Scientist: The target is a restriction endonuclease from Bacillota, possibly just one domain: MGNLLLKQGNEFINRAEISELLGGNPQSGITVASKTNAILLFKNAEELYSDYFYPRGSYEFCMYTGIGRNGHQDSLENKMYDLNMAVLSHKKQGKPLLLFEKRKRKYCFVGEYELTETHQNIQPDDEKFLRRVFVFHLKKIADTAELALF

The starting minibinder is: GPSELERLFIRAVEDGDDPEAIELLRQALERERAERASSPAARARAARRNPYGFTLEEIENAVEDHLAVVEWFLSGGEDEPPTPTDVPPAPQ

The two are predicted to dock like this:
């Protein structure tokens, strides 16, 4: 059993490096870390309207769309339903949200966030069918995260 | 997700590109938005892509929410972004 300290600006070569340290699914934009008590969120720097930081030039807040490419994200039949519910209940479950930003050649740890509000909005899926998504309002609460590893 | 023009415009603003180039992208984006909102083809595509039967008002609110975010970025993104308009839960 050990501790891991993440600091804003820590860089990782790829998702595999992050998964080796924290566990979780290296392909998913939201994943529950299997090696620590945390939920990992990944935001692509090139995504602008559905996932974005605000105000401009700041990481203080993040508008973050739930996971699930098809169908209503709030439907029990959606295979990503449990991951979105994990974000919704993260405070009740005592699981910090750890946000990473994907850039062209690397991933950067941005900080620990907490959910402050959730909305449900309409967005097109990958085939342009309109469906319901979660929109998570996230507030950064720390530049660092100290994690107990299992 | 955002169109190619929307992506290019937002990236140019965030990177601090040449103001004249940013203005040209803004004008192109405004023309794209106007054409998307008014074209018969766009309305036909929207109708075909609404399998869950969202009302016209719900769709208009979602479009307005998206446009408000685009406009917020174009204005420099210094204020709080617009709050999304909630929609009723999916039928179970």
């Amino acid at each position: 059993m050990g501790n891991l300290l993440l600091k804003q600006g820590n860089e990782f070569i790829n998702r595999a490096e992050i998964s080796e340290l924290l566990g979780g699914n290296p392909q998913s934009g939201i994943t529950v870390a299997s090696k620590t008590n945390a939920i990992l969120l990944f935001k692509n720097a090139e995504e602008l309207y559905s996932d974005y930081f605000y105000p401009r030039g700041s990481y203080e807040f993040c508008m973050y769309t739930g996971i699930g490419r098809n169908g209503h994200q709030d439907s029990l039949e959606n295979k990503m339903y449990d991951l979105n519910m994990a974000v919704l209940s993260h405070k009740k479950q005592g699981k910090p949200l750890l946000l990473f930003e994907k850039r062209k050649r690397k991933y950067c740890f941005v900080g620990e966030y907490e959910l402050t509000e959730t909305h449900q909005n309409i967005q097109p899926d990958d085939e342009k069918f309109l469906r319901r998504v979660f929109v998570f309002h996230l507030k950064k609460i720390a530049d660092t995260a100290e994690l107990a590893l299992f | 997700g955002p169109s190619e023009l929307e992506r290019l415009f937002i990236r140019a603003v965030e990177d601090g590109d040449d103001p004249e180039a940013i203005e040209l992208l803004r004008q192109a984006l405004e023309r794209e938005r106007a054409e998307r909102a008014s074209s018969p083809a766009a309305r036909a595509r929207a109708a075909r892509r609404n399998p869950y039967g969202f009302t016209l008002e719900e769709i208009e609110n979602a479009v307005e929410d998206h446009l408000a975010v685009v406009e917020w970025f174009l204005s420099g993104g210094e204020d709080e972004p617009p709050t999304p308009t909630d929609v009723p839960p999916a039928p179970q």

All structures and binding effects here are computed predictions, not measurements.

Could you check whether Y52Q/F54L gives the target a stronger partner? Binder loop residue Y52 rests against target H72 and R131, and F54 against target H72, I122 and L130 through R132.

Colleague: No, a roughly equivalent one is predicted, so the start remains the incumbent, our best so far. Q52 hydrogen-bonds to target H72, perhaps offsetting lost aromatic packing, while L54 keeps target I122 and L130.

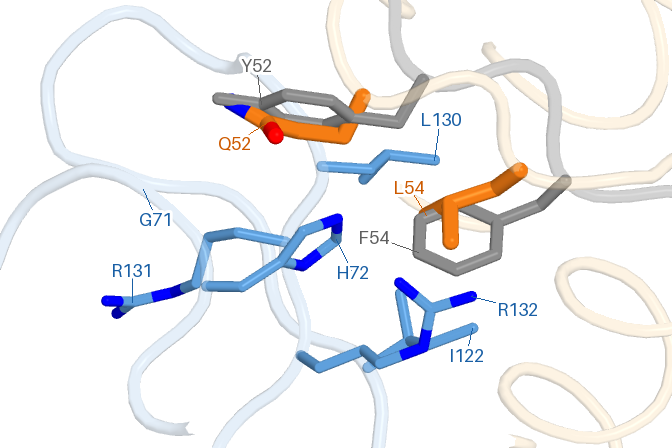
Y52Q/F54L near target H72, I122 and L130, with old side chains gray, new ones orange and target residues blue. These views use one predicted model apiece and draw its polar contacts as dashes; the discussion ignores those that don't recur across predictions.

Scientist: True or false: A62L/G77D would favor binding. A62, in helix 4, grazes target N121 and I122; loop residue G77 shares a backbone hydrogen bond with target R56.

Colleague: False; it is expected to disfavor binding, and no reliable pose emerges. Leucine may crowd the interface, or aspartate may strain a turn suited to glycine.

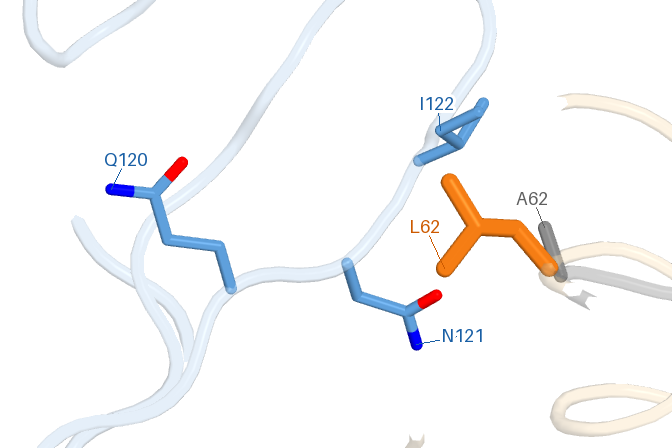
A62L beside target Q120, N121 and I122.

Scientist: Rate L29Y/W72L/A90H for binding. L29, in helix 2, has no lasting contact; W72, in helix 4, lies against target Y52 and Y54; tail residue A90 brushes target H72 and R132.

Colleague: Very harmful, the predictions say, with no dependable placement. Losing tryptophan's broad face against two tyrosines is a plausible cause, though not isolated.

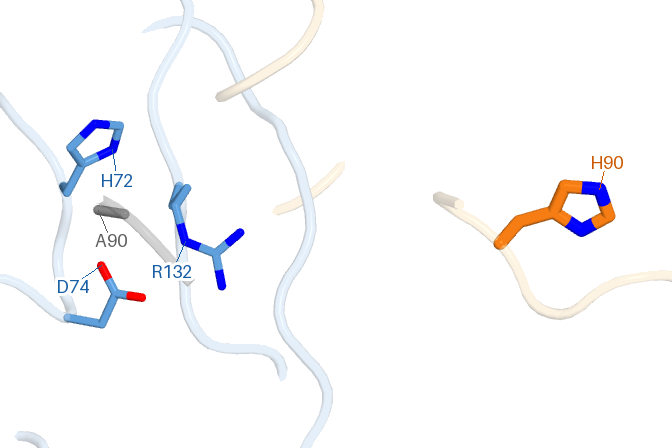
A90H overlaid on the incumbent's pose, near target H72, D74 and R132.

Scientist: Does F73E make a stronger partner? F73, in helix 4, leans on target Y49.

Colleague: Yes, a stronger one is predicted, and it becomes the incumbent. E73 still touches target Y49 and adds a salt bridge and a backbone hydrogen bond to target R56. Pairing opposite charges probably explains the gain.

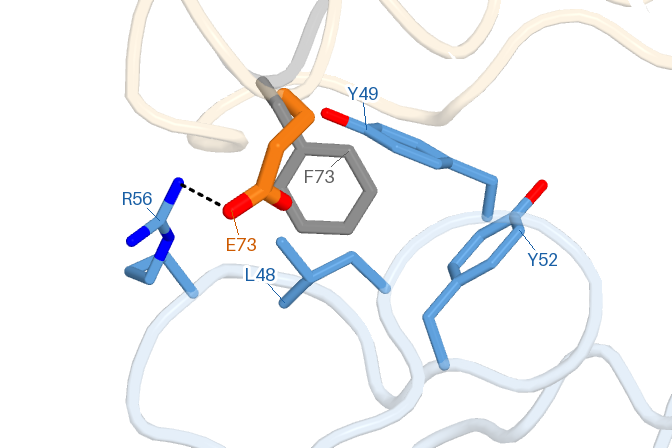
F73E with target Y49 and R56.

Scientist: True or false: the loop edits F54L/E80D/P88W would favor binding. F54 covers the patch around target I122 and L130, E80 has no steady partner, and P88 skims target R132.

Colleague: True, as modelled, and all three carry forward. The pose shifts, L54 releases target R132, and D80 stays free. W88 lies along target T118 through Q120, bonding backbone to backbone with T118. It may anchor the tail to that strand, but the credit cannot be divided.

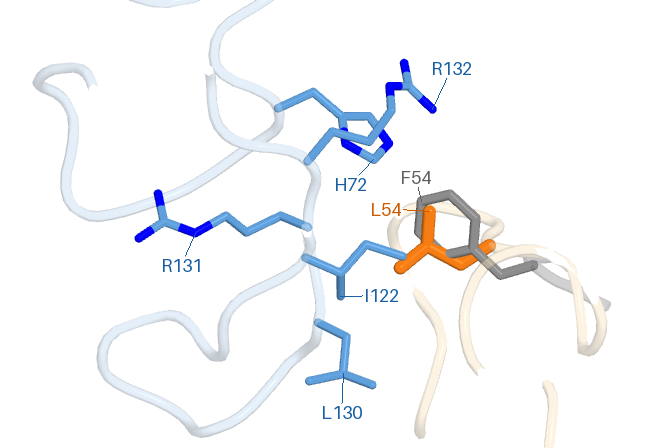
F54L among target H72, I122, L130, R131 and R132.

Scientist: Rate R48E/E71D/W88P. Loop residue R48 grazes target F129, E71 in helix 4 has no regular contact, and W88 holds the target strand.

Colleague: Very harmful to predicted binding. P88 only brushes target Q120 and R132, while contacts at the other two positions are unchanged. Proline lacks both the large ring and a backbone NH to donate, making it the likeliest cause.

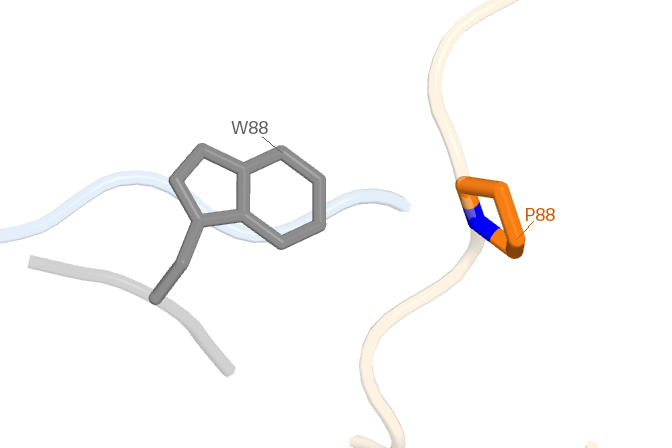
W88P, with the incumbent overlaid on the variant's pose.

Scientist: Could you check whether L24M/A62Y/W72F makes a stronger partner? L24, in helix 2, meets target L130; A62 meets target I122; W72 meets target Y52 and Y54.

Colleague: No, a far weaker one is predicted, without a trustworthy pose. Enlarging A62 or shrinking W72 could be responsible, consistent with the earlier variants.

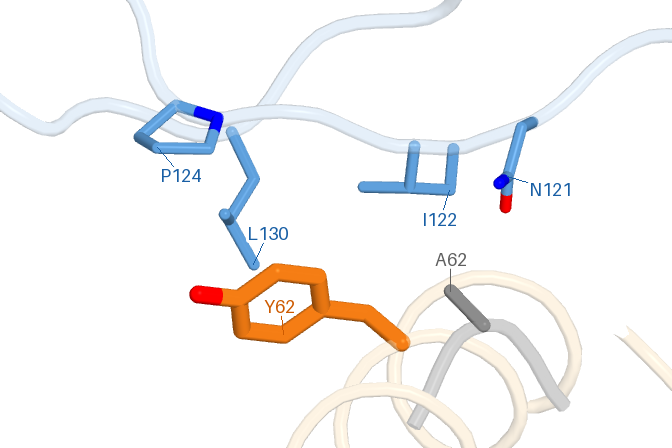
A62Y near target N121, I122, P124 and L130.

Scientist: True or false: P84T would favor binding. This tail proline sits against target H119 and H137.

Colleague: False; computed binding declines. T84 merely skims target H119 and Q120. Proline's rigid ring probably fits the histidines better and steadies the tail.

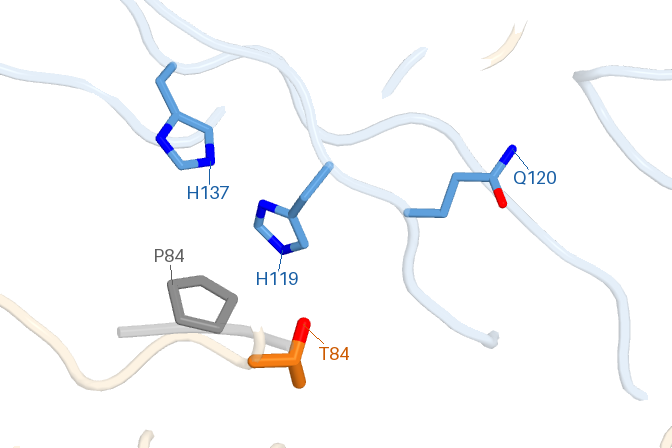
P84T with target H119, Q120 and H137.

Scientist: Rate W72K/P81Y/D86P. W72 and tail residue P81 share target Y52 and Y54, while D86 lightly touches target T118 through Q120.

Colleague: Very harmful, by prediction, and the binder has no convincing placement. Changing both partners of the tyrosine pair may undo their packing, though P86 could also distort the tail.

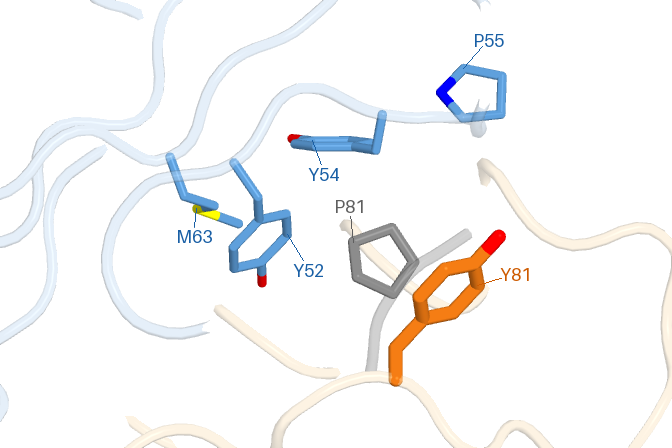
P81Y overlaid on the incumbent's pose, near target Y52, Y54, P55 and M63.

Scientist: Does P2K/A34R give the target a stronger partner? Neither P2, near the N-terminus, nor A34, in helix 2, touches it consistently.

Colleague: No, a much weaker one is expected, with no reliable pose. The contacts don't explain this.

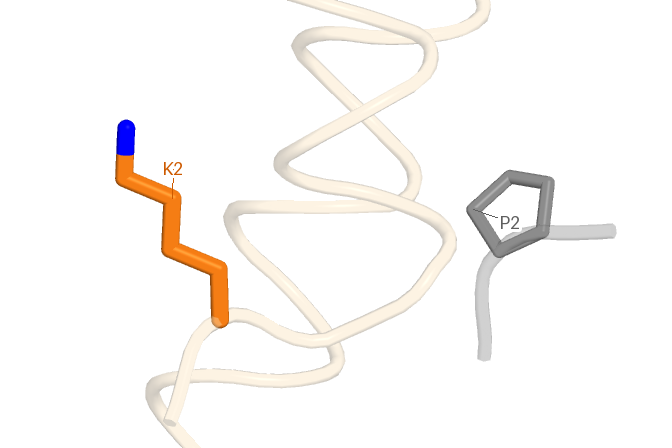
P2K overlaid on the incumbent's pose.

Scientist: True or false: R48W would favor binding. R48 has only glancing contact with target F129.

Colleague: False; it is predicted to disfavor binding greatly, leaving the pose uncertain. So faint a contact doesn't account for that. Arginine might support the binder's own loop, in which case R48E may also have mattered earlier.

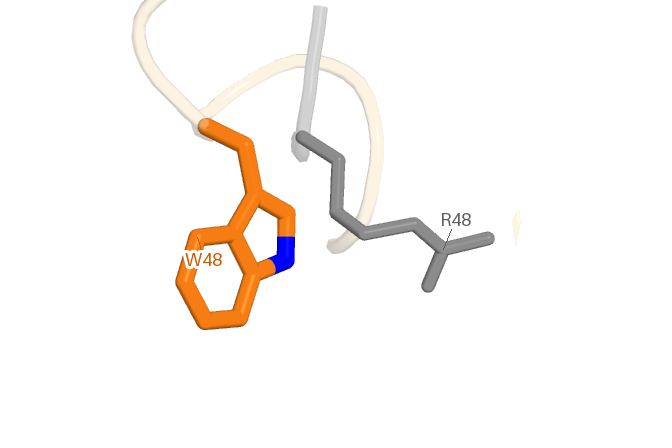
R48W overlaid on the incumbent's pose.

Scientist: Rate Q27A/D86Y/W88N. Q27, in helix 2, touches target L130 and hydrogen-bonds to target K128's backbone. D86 grazes the target strand that W88 holds.

Colleague: Very harmful, as computed. A27 keeps target L130 but loses the hydrogen bond, and Y86 still only grazes. N88 retains the backbone bond to target T118 without the packing, hinting that this bond alone is insufficient.

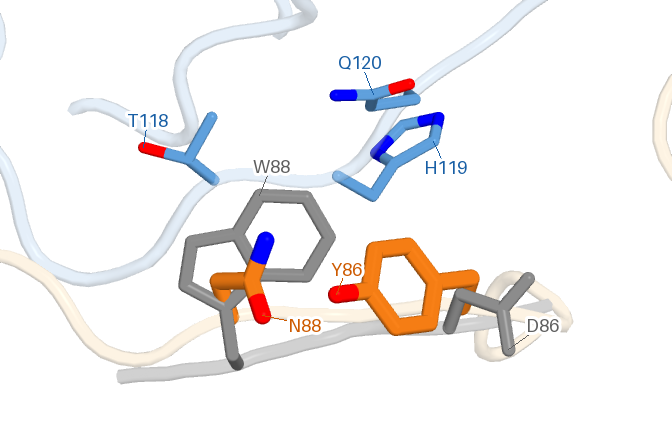
D86Y/W88N along target T118, H119 and Q120.

Scientist: Could you check whether D18Y/E58W/P81I makes a stronger partner? Loop residue D18 contacts target Y49; E58, in helix 4, skims target I122 and R132; P81 meets target Y52 and Y54.

Colleague: No, a far weaker one is modelled. Y18 disengages, W58 reaches target Q120 and R132, and I81 adds target M63. The pose shifts, and helix 2 loses contacts with target K128 and L130, which may outweigh the additions.

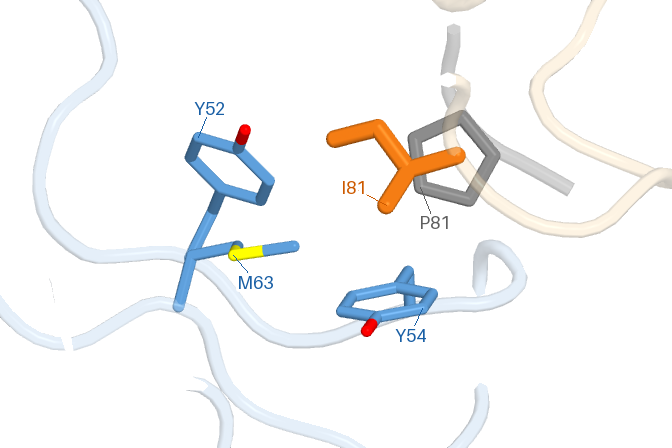
P81I with target Y52, Y54 and M63.

Scientist: True or false: H66F/A90P would favor binding. H66, in helix 4, hardly reaches target Y49. A90 lies against target L115 and T116, with a backbone bond to the latter.

Colleague: True, by prediction, and this becomes the incumbent. F66 settles against target Y49 while P90 lets go. Helix 1 gains target P124 and L130 as binder E20 and L24 lose them. A more hydrophobic ring may suit the tyrosine, but neither edit is isolated.

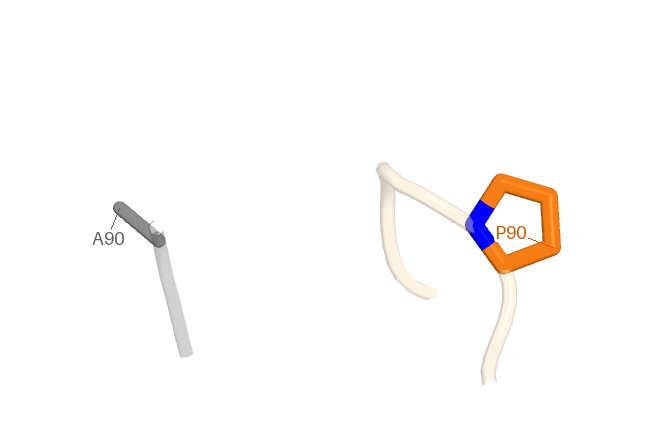
A90P, with the earlier binder overlaid on the variant's pose.

Scientist: Rate I59M. I59, in helix 4, rests on target L130.

Colleague: Harmful, most likely, going by the predictions. M59 keeps that contact, but binder residues 50 to 52 lose interactions with target L130, F129 and G71. Branched isoleucine may brace that loop better than flexible methionine.

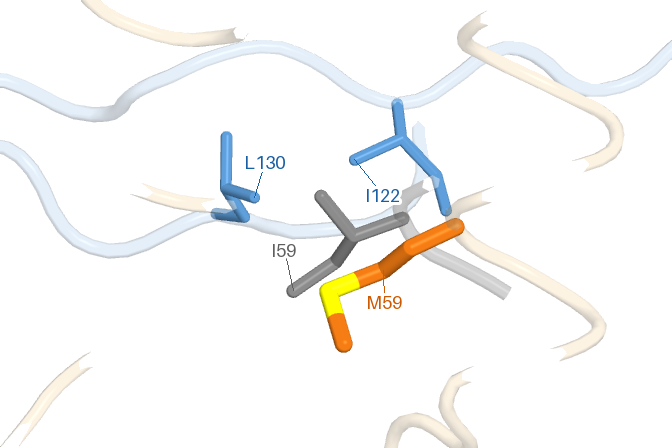
I59M beside target I122 and L130.

Scientist: Does L54F make a stronger partner? L54 nestles among target H72, I122, L130 and R131.

Colleague: No, a weaker one is predicted. F54 adds target R132, but binder N50 loses its hydrogen bond to target L130, and P51 leaves target F129. The larger ring may displace its loop. Leucine's advantage here could have been masked earlier by Y52Q, or may depend on later edits.

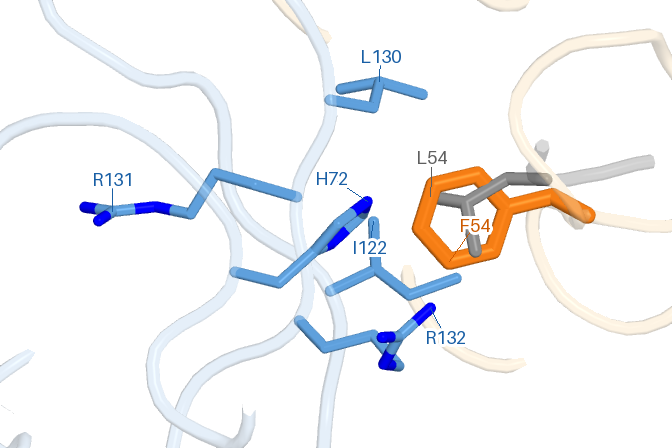
L54F among target H72, I122, L130, R131 and R132.

Scientist: True or false: E58D would favor binding. E58 just brushes target I122.

Colleague: False; predicted binding is essentially unaffected, and the incumbent stays. D58 brushes the same residue, so shortening this peripheral acid apparently matters little.

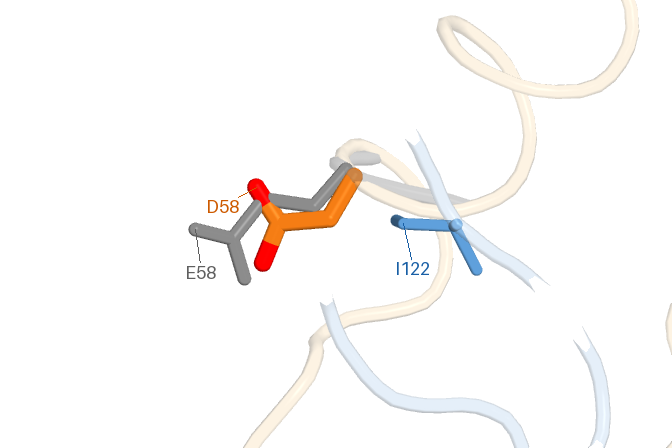
E58D beside target I122.

Scientist: Rate L54F/E73K/W88P. L54 occupies the same patch, E73 engages target Y49 and R56, and W88 now contacts target M85, L88, T118, Q120 and F134.

Colleague: Very harmful to expected binding, and the pose shifts. F54 adds target R132, which P88 only skims. K73 trades its contacts for a hydrogen bond to target L48's backbone. Charge reversal and the lost tryptophan anchor probably compound the cost of F54.

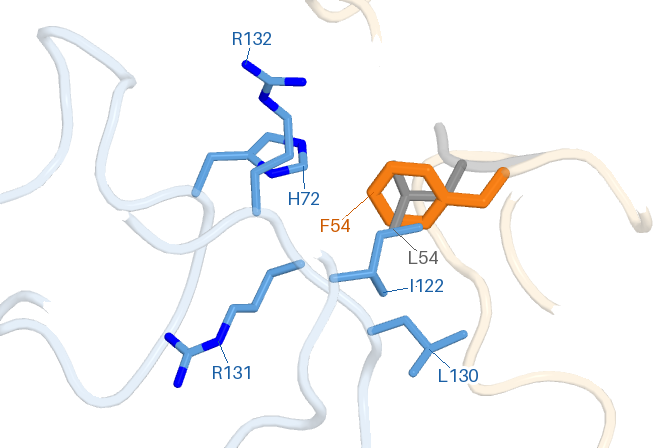
L54F with target H72, I122 and L130 through R132.

Scientist: Which design is best overall?

Colleague: The one carrying F54L/H66F/F73E/E80D/P88W/A90P, predicted to bind far better than the start, with a confidently modelled interface: GPSELERLFIRAVEDGDDPEAIELLRQALERERAERASSPAARARAARRNPYGLTLEEIENAVEDFLAVVEWELSGGEDDPPTPTDVWPPPQ

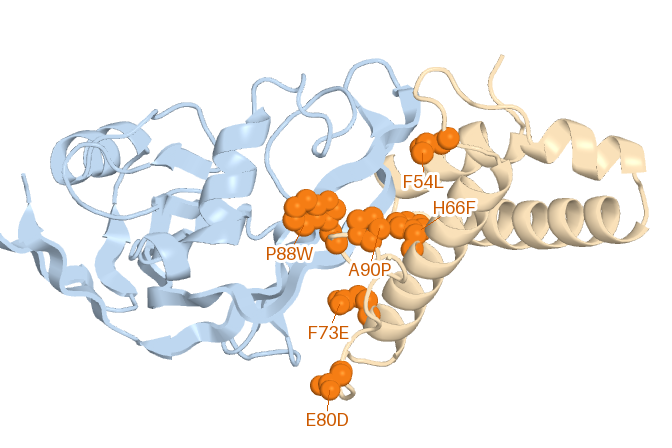
The final complex, with the target pale blue, the binder pale orange and side chains that differ from the start as orange spheres.

Scientist: What does this target want from a binder?

Colleague: The predictions favor hydrophobic cover for target I122, P124 and L130, supplied by helix 1, leucine at 54, isoleucine at 59 and a small A62. Nearby, binder Y52 combines ring packing with hydrogen bonds around target H72 and D125.

They favor nonpolar partners for the target's tyrosines: F66, V69 and V70 on target Y49, and W72 and P81 on target Y52 and Y54. An acid at binder 73 complements target R56. In the tail, they favor proline at 84 against target H119, and a large aromatic at 88 that also bonds to target T118 through its backbone.

They disfavor phenylalanine at 54, methionine at 59, threonine at 84 and tryptophan at 48. Less certainly, because the edits come in groups, they disfavor bulk at 62, lysine at 73 and replacing W72 or W88.